# Minibinder design review: Arabidopsis histidine-containing phosphotransfer protein 2

The target is histidine-containing phosphotransfer protein 2 from Arabidopsis thaliana.

Target sequence: MDALIAQLQRQFRDYTISLYQQGFLDDQFTELKKLQDDGSPDFVSEVLSLFFEDCVKLISNMARALDTTGTVDFSQVGASVHQLKGSSSSVGAKRVKTLCVSFKECCEAKNYEGCVRCLQQVDIEYKALKTKLQDMFNLEKQIIQAGGIVPQVDIN

Starting binder: PSKKQVIALIGILKRIVKKLEKLGLQGDAKYKKYKAMLEGYQRMLAQFPPGPLTEEQILELNN

Backbone model:
Amino acid sequence: MDALIAQLQRQFRDYTISLYQQGFLDDQFTELKKLQDDGSPDFVSEVLSLFFEDCVKLISNMARALDTTGTVDFSQVGASVHQLKGSSSSVGAKRVKTLCVSFKECCEAKNYEGCVRCLQQVDIEYKALKTKLQDMFNLEKQIIQAGGIVPQVDIN
Amino acid sequence: PSKKQVIALIGILKRIVKKLEKLGLQGDAKYKKYKAMLEGYQRMLAQFPPGPLTEEQILELNN
């Protein structure tokens, strides 16, 4: 049992570090984790739920605005990008936030093809992040079920 | 935490608290904890020095 816990804890540390190194997460995510405790055990998952709801809504809105026979309203697309940038920044979703910077530039330039490419990439990246976070939470669950404690991970 | 991080946490906590209020869960221990956290971060924000951001940056954040 102790050997299994130590192995799971090593896997969790290595996986978590890799998410930061690959840019899936930044230090804002670390700040969220600090607020999770026995009195708020679901805090991080609750915050991520809000973020993924924002992704679904905002991507849908932008897809509709870009899929028109008339003139594209780049101001409307840009407003959705701004909201997505804010939401991704607040949870530490660095890859999504970085894409929103490029996406905003495409909106300002009224670059339709650039906006479509950026939207496709945002959709890919938020879904990838969701999967990565599910895997991270599954490791946490396995540690707890084995009777261990989820370790703090030093990202420095 | 930085001023920017505190502002983000306030925004998050406001959304969660509002969601719990809509569900009528103001008596729940979780609601009380998140409400207290929100009020704590709002007090912390008030203690930061005014204006590390320029007027242009403030206008940009309101986009």
């Amino acid at each position: 049992m102790d050997a299994l816990i130590a192995q799971l804890q090593r896997q969790f540390r290595d996986y978590t570090i890799s998410l930061y190194q690959q840019g899936f997460l930044d230090d804002q995510f670390t700040e969220l984790k600090k607020l999770q405790d026995d009195g708020s055990p679901d805090f991080v998952s609750e915050v991520l739920s809000l973020f993924f709801e924002d992704c679904v809504k905002l991507i849908s809105n932008m897809a509709r605005a870009l899929d028109t026979t008339g003139t594209v309203d780049f101001s409307q697309v840009g407003a959705s990008v701004h909201q997505l940038k804010g939401s991704s920044s607040s949870v530490g979703a660095k890859r999504v936030k970085t894409l929103c910077v490029s996406f905003k530039e495409c909106c300002e330039a009224k670059n339709y093809e650039g906006c479509v490419r950026c939207l496709q990439q945002v959709d890919i990246e938020y879904k990838a992040l969701k999967t990565k976070l599910q895997d991270m939470f599954n490791l946490e669950k396995q540690i707890i079920q084995a009777g261990g404690i989820v370790p703090q991970v030093d990202i420095n | 935490p930085s001023k920017k991080q505190v502002i983000a946490l306030i925004g998050i906590l406001k959304r969660i608290v509002k969601k719990l209020e809509k569900l009528g869960l103001q008596g729940d221990a979780k609601y009380k904890k998140y409400k207290a956290m929100l009020e704590g971060y709002q007090r912390m924000l008030a203690q930061f020095p005014p204006g590390p951001l320029t007027e242009e940056q403030i206008l940009e954040l309101n986009n």

Every structure and outcome here is a model's prediction, not a laboratory measurement.

## Helix 1 and its neighbours

Round 1 mutates the binder with Leu9→Ser and Lys33→Tyr, and the pair is predicted to be severely damaging. Beforehand, Leu9 rests against target Leu35 and Lys33 forms a salt bridge with target Asp37. The model cannot place the mutant reliably, so the loss of those contacts is only a plausible explanation. The starting binder remains the working design.

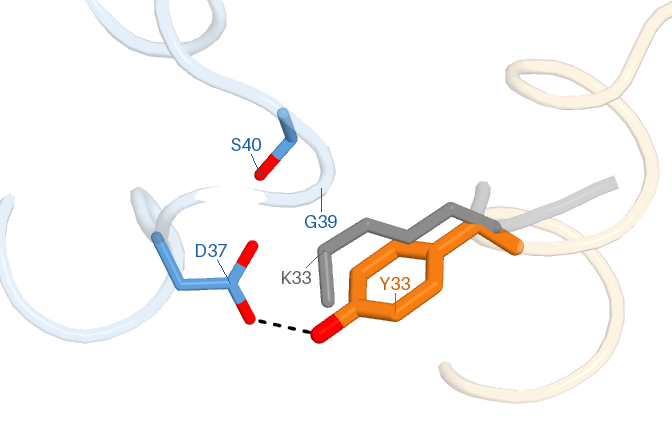
Lys33→Tyr beside target Asp37, Gly39 and Ser40, with the old side chain gray, the new one orange and target residues blue. Only one of the repeated predictions is pictured each time, with dashes for its possible hydrogen bonds; only those that persist from model to model count as bonds in the text.

Round 2 combines Leu9→Arg, Arg15→Phe and Ile16→Ala, giving a new working design that the model finds far more likely to bind. Position 15 trades a salt bridge with target Asp54 for a seat among target Val47, Leu50, Phe51, Ser87, Ser90 and Val91. Arg9 pairs with target Glu31 while still touching Leu35, and Ala16 withdraws from target Phe43. An aromatic ring probably suits the largely hydrophobic pocket, but the pose also shifts, and no single mutation can take the credit.

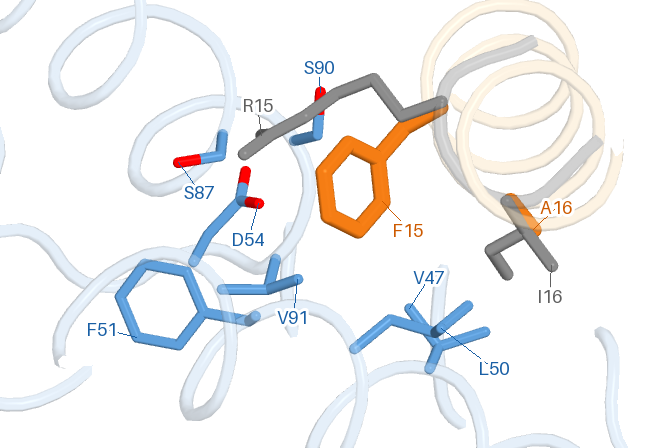
Arg15→Phe and Ile16→Ala near target Val47, Leu50, Phe51 and Asp54, with the old binder laid onto the new pose.

In round 3, Gln5→Glu and Glu60→Leu are predicted to stabilize the complex, and both carry forward. Glu5 gains a salt bridge to target Lys34, although a hydrogen bond to target Glu31 gives way to a like-charge encounter. On helix 3, Leu60 settles against target Gln28, which Glu60 only grazes, and binder Leu59 meets target Lys85 and Gly86. This closer fit may matter more than the mixed exchange at position 5.

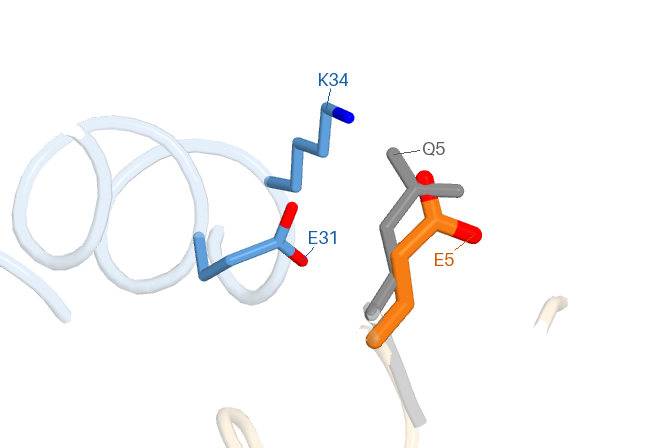
Gln5→Glu with target Glu31 and Lys34.

Round 4 introduces Gly11→Leu, Leu20→Arg and Lys33→Tyr; the result is expected to be a weaker binder and is set aside. Leu11 touches target Ser90 but lacks glycine's backbone hydrogen bond to it. Arg20 exchanges hydrophobic contact with target Leu50 for a salt bridge to Glu46, and Tyr33 hydrogen-bonds to target Asp37. Binder Phe15 also loses target Val91, so the added bulk may disturb how helix 1 sits.

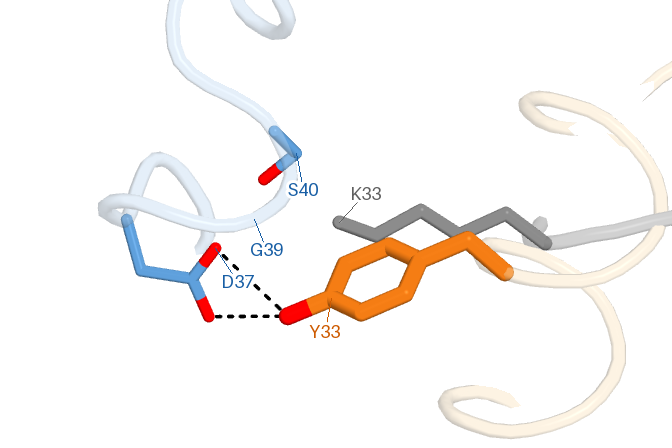
Lys33→Tyr next to target Asp37, Gly39 and Ser40.

## The target surfaces around Leu35 and Phe51

With Ala8→Asn, Arg9→Phe and Ile12→Met, the round 5 variant is less likely to bind, by the model, and is dropped. Asn8 keeps the backbone hydrogen bond to target Gln28, but Phe9 cannot form arginine's salt bridge with target Glu31. Met12 loses isoleucine's contacts with target Leu35 and Phe43. Either loss could account for the decline.

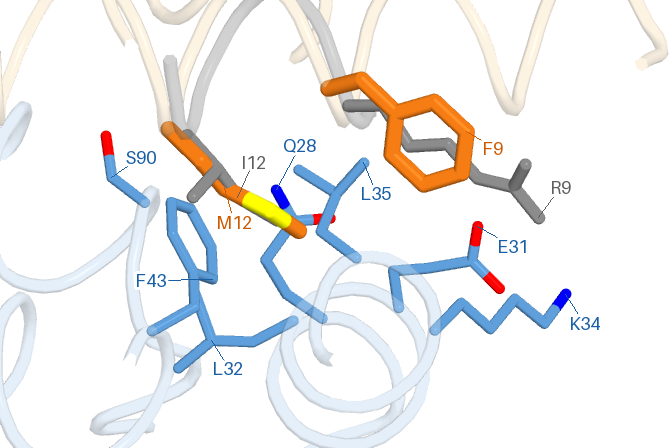
Ile12→Met and Arg9→Phe among target Glu31, Leu32, Lys34, Leu35 and Phe43.

Round 6 tests Phe15→Tyr, Lys33→Arg and Leu59→Ile, which are predicted to be tolerated, with no net gain. Tyr15 hydrogen-bonds to target Asp54 and the Phe51 backbone but makes less hydrophobic contact. Arg33 forms a salt bridge with target Asp37, while Ile59 all but leaves target Lys85 and Gly86. Polar gains may offset the looser packing, and the working design stands.

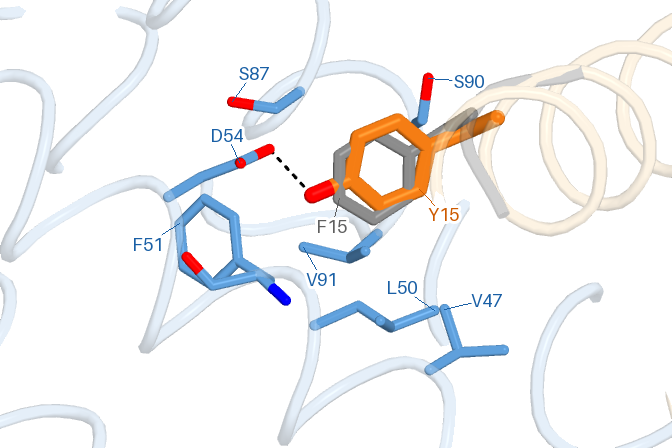
Phe15→Tyr with target Val47, Leu50, Phe51 and Asp54.

Ile12→Tyr and Lys30→Asn, in round 7, are predicted to destabilize the complex greatly, and neither is kept. Tyr12 retains most of isoleucine's neighbours and hydrogen-bonds to the backbone of target Glu31, but binder Arg9 loses touch with target Leu35. Asn30 reduces a salt bridge with target Glu46 to a hydrogen bond. These modest changes hardly explain so large a fall, though the ring may fit poorly at position 12.

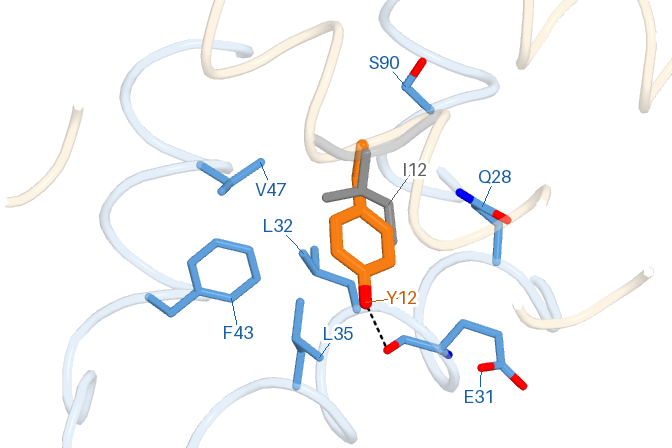
Ile12→Tyr amid target Gln28, Glu31, Leu32, Leu35 and Phe43.

Round 8 joins Phe15→Tyr and Lys33→Arg with Gly40→Ser, and the model finds binding about as likely as before. Tyr15 again bonds to target Asp54 and Arg33 to target Asp37, while binder Gly11 loses its hydrogen bond to target Ser90, perhaps cancelling the gains. Position 40 makes no lasting contact as either residue. None of these mutations is adopted.

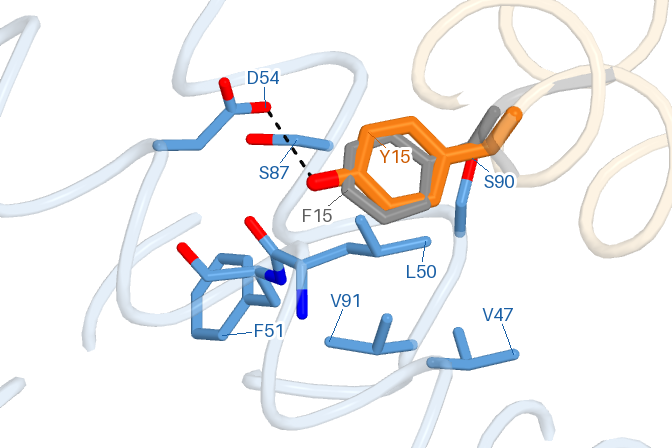
Phe15→Tyr near target Phe51, Asp54, Ser87 and Ser90.

In round 9, Ala16→Val and Lys30→Asn are predicted to be neutral, leaving the working design unchanged. Val16 reaches target Phe43 and Val47, but binder Leu13 and Leu20 lose hydrophobic contacts. Asn30 gives up the salt bridge to target Glu46 at no evident cost, which points to Tyr12 as the likelier problem in round 7.

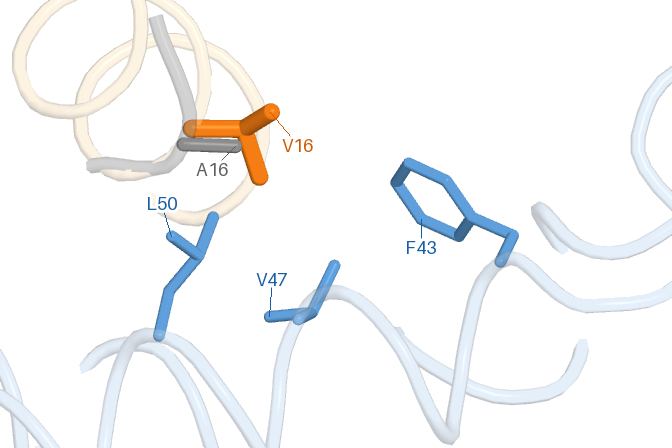
Ala16→Val with target Phe43, Val47 and Leu50.

Round 10 pairs Ala8→Arg with Ile12→Tyr; a far weaker binder is expected, and it is discarded. In the working design, Ala8 and Ile12 both lie against target Gln28 and Glu31. The mutant has no dependable modelled arrangement, so crowding there is an inference, though one consistent with the earlier Tyr12 result.

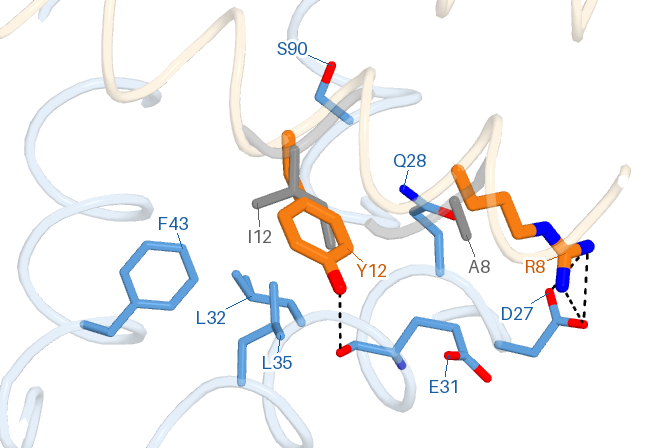
Ile12→Tyr and Ala8→Arg near target Asp27, Gln28, Glu31 and Leu35.

## The polar rim and adjoining pockets

Round 11 brings Glu5→Gln, Lys33→Arg and Glu56→Asp, which are predicted to be slightly advantageous and enter the working design. Gln5 gives up the salt bridge to target Lys34 but replaces likely repulsion from target Glu31 with a hydrogen bond. Arg33 adds a salt bridge to target Asp37, and Asp56 keeps the one to target Lys97 while losing a hydrogen bond to Ser89. Since Arg33 also appears in neutral rounds, the small gain cannot be assigned to it alone.

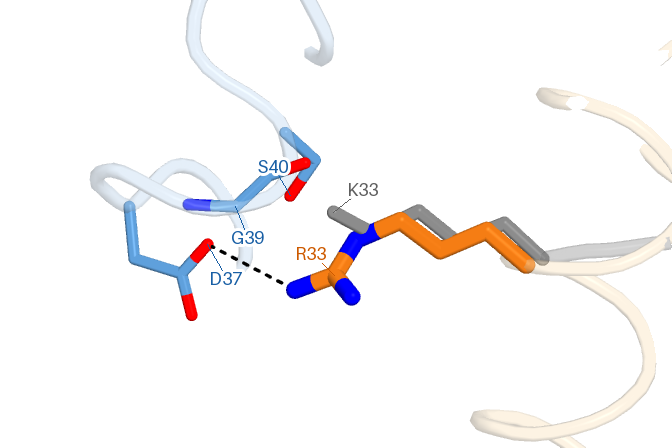
Lys33→Arg beside target Asp37, Gly39 and Ser40.

Ala8→Leu, Ala16→Ile and Asn63→Ser make the round 12 variant less likely to bind, by the model, and are not retained. Leu8 adds packing against target Gln28, and Ile16 against target Phe43, Val47 and Leu50. However, Ser63 loses asparagine's hydrogen bond to target Ser90, and binder Leu20 parts from target Leu50. The larger side chains may prop helix 1 away from the surface.

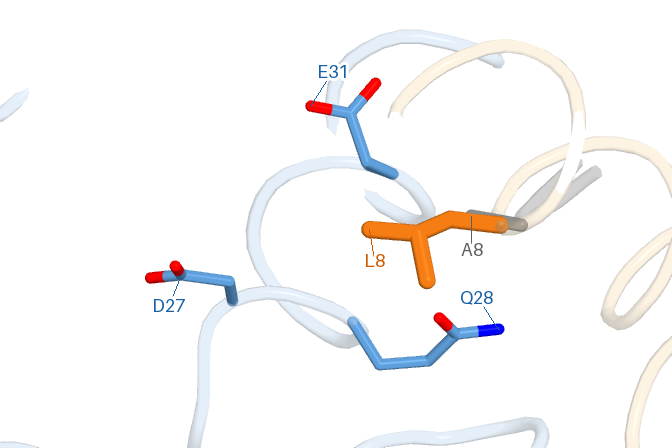
Ala8→Leu with target Asp27, Gln28 and Glu31.

Round 13 tries Phe15→Tyr with Lys22→Glu, and predicted stability hardly changes, so neither carries forward. Glu22 turns a like-charge approach to target Lys57 into a salt bridge, possibly too exposed to water to add much. Tyr15 once more bonds to target Asp54, and binder Gly11 once more loses its bond to target Ser90.

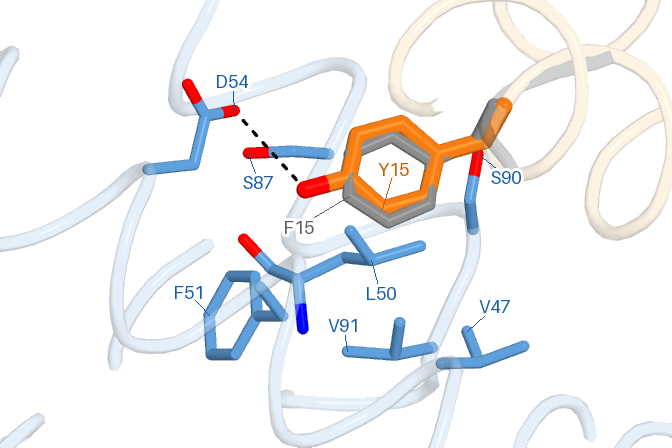
Phe15→Tyr among target Leu50, Phe51, Asp54 and Val91.

In round 14, Lys22→Glu, Leu23→Lys and Tyr34→Arg are predicted to be tolerated without benefit. The new side chains form salt bridges with target Lys57, Glu53 and Glu46, respectively. Yet Glu22 also approaches the negative charge of target Asp54, and Tyr34 already hydrogen-bonds to target Glu46, which may explain the flat result. The working design stays as it is.

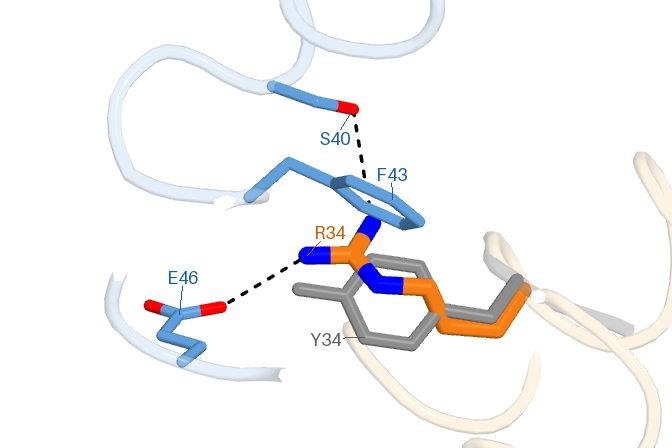
Tyr34→Arg with target Ser40, Phe43 and Glu46.

## The interface as a whole

The best design comes from round 11 and is far more likely to bind than the start, by the model. It carries Leu9→Arg, Arg15→Phe, Ile16→Ala, Lys33→Arg, Glu56→Asp and Glu60→Leu.

Final binder: PSKKQVIARIGILKFAVKKLEKLGLQGDAKYKRYKAMLEGYQRMLAQFPPGPLTEDQILLLNN

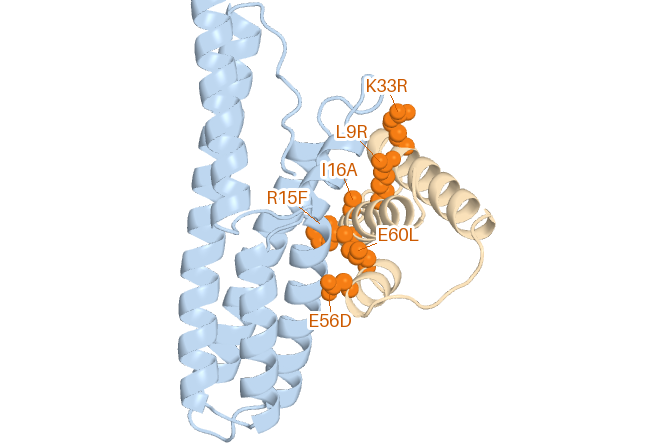
The final complex, with the target pale blue, the binder pale orange and side chains that differ from the start as orange spheres.

The predictions favor a hydrophobic centre on binder helix 1: isoleucine at 12 against target Leu32, Leu35 and Phe43, and phenylalanine or tyrosine at 15 in the pocket by target Val47 and Phe51. Around it, they favor arginines at 9 and 33 facing target Glu31 and Asp37, an acidic residue at 56 facing target Lys97, and leucines at 59 and 60 to seat helix 3.

Small residues appear to suit binder positions 8, 11 and 16, with valine tolerated at 16, although every mutation is tested alongside others. Tyrosine at 12 is the clearest thing to avoid, and tyrosine at 33 appears only in variants predicted to be weaker. Extra salt bridges from positions 22, 23 and 34 bring no predicted gain.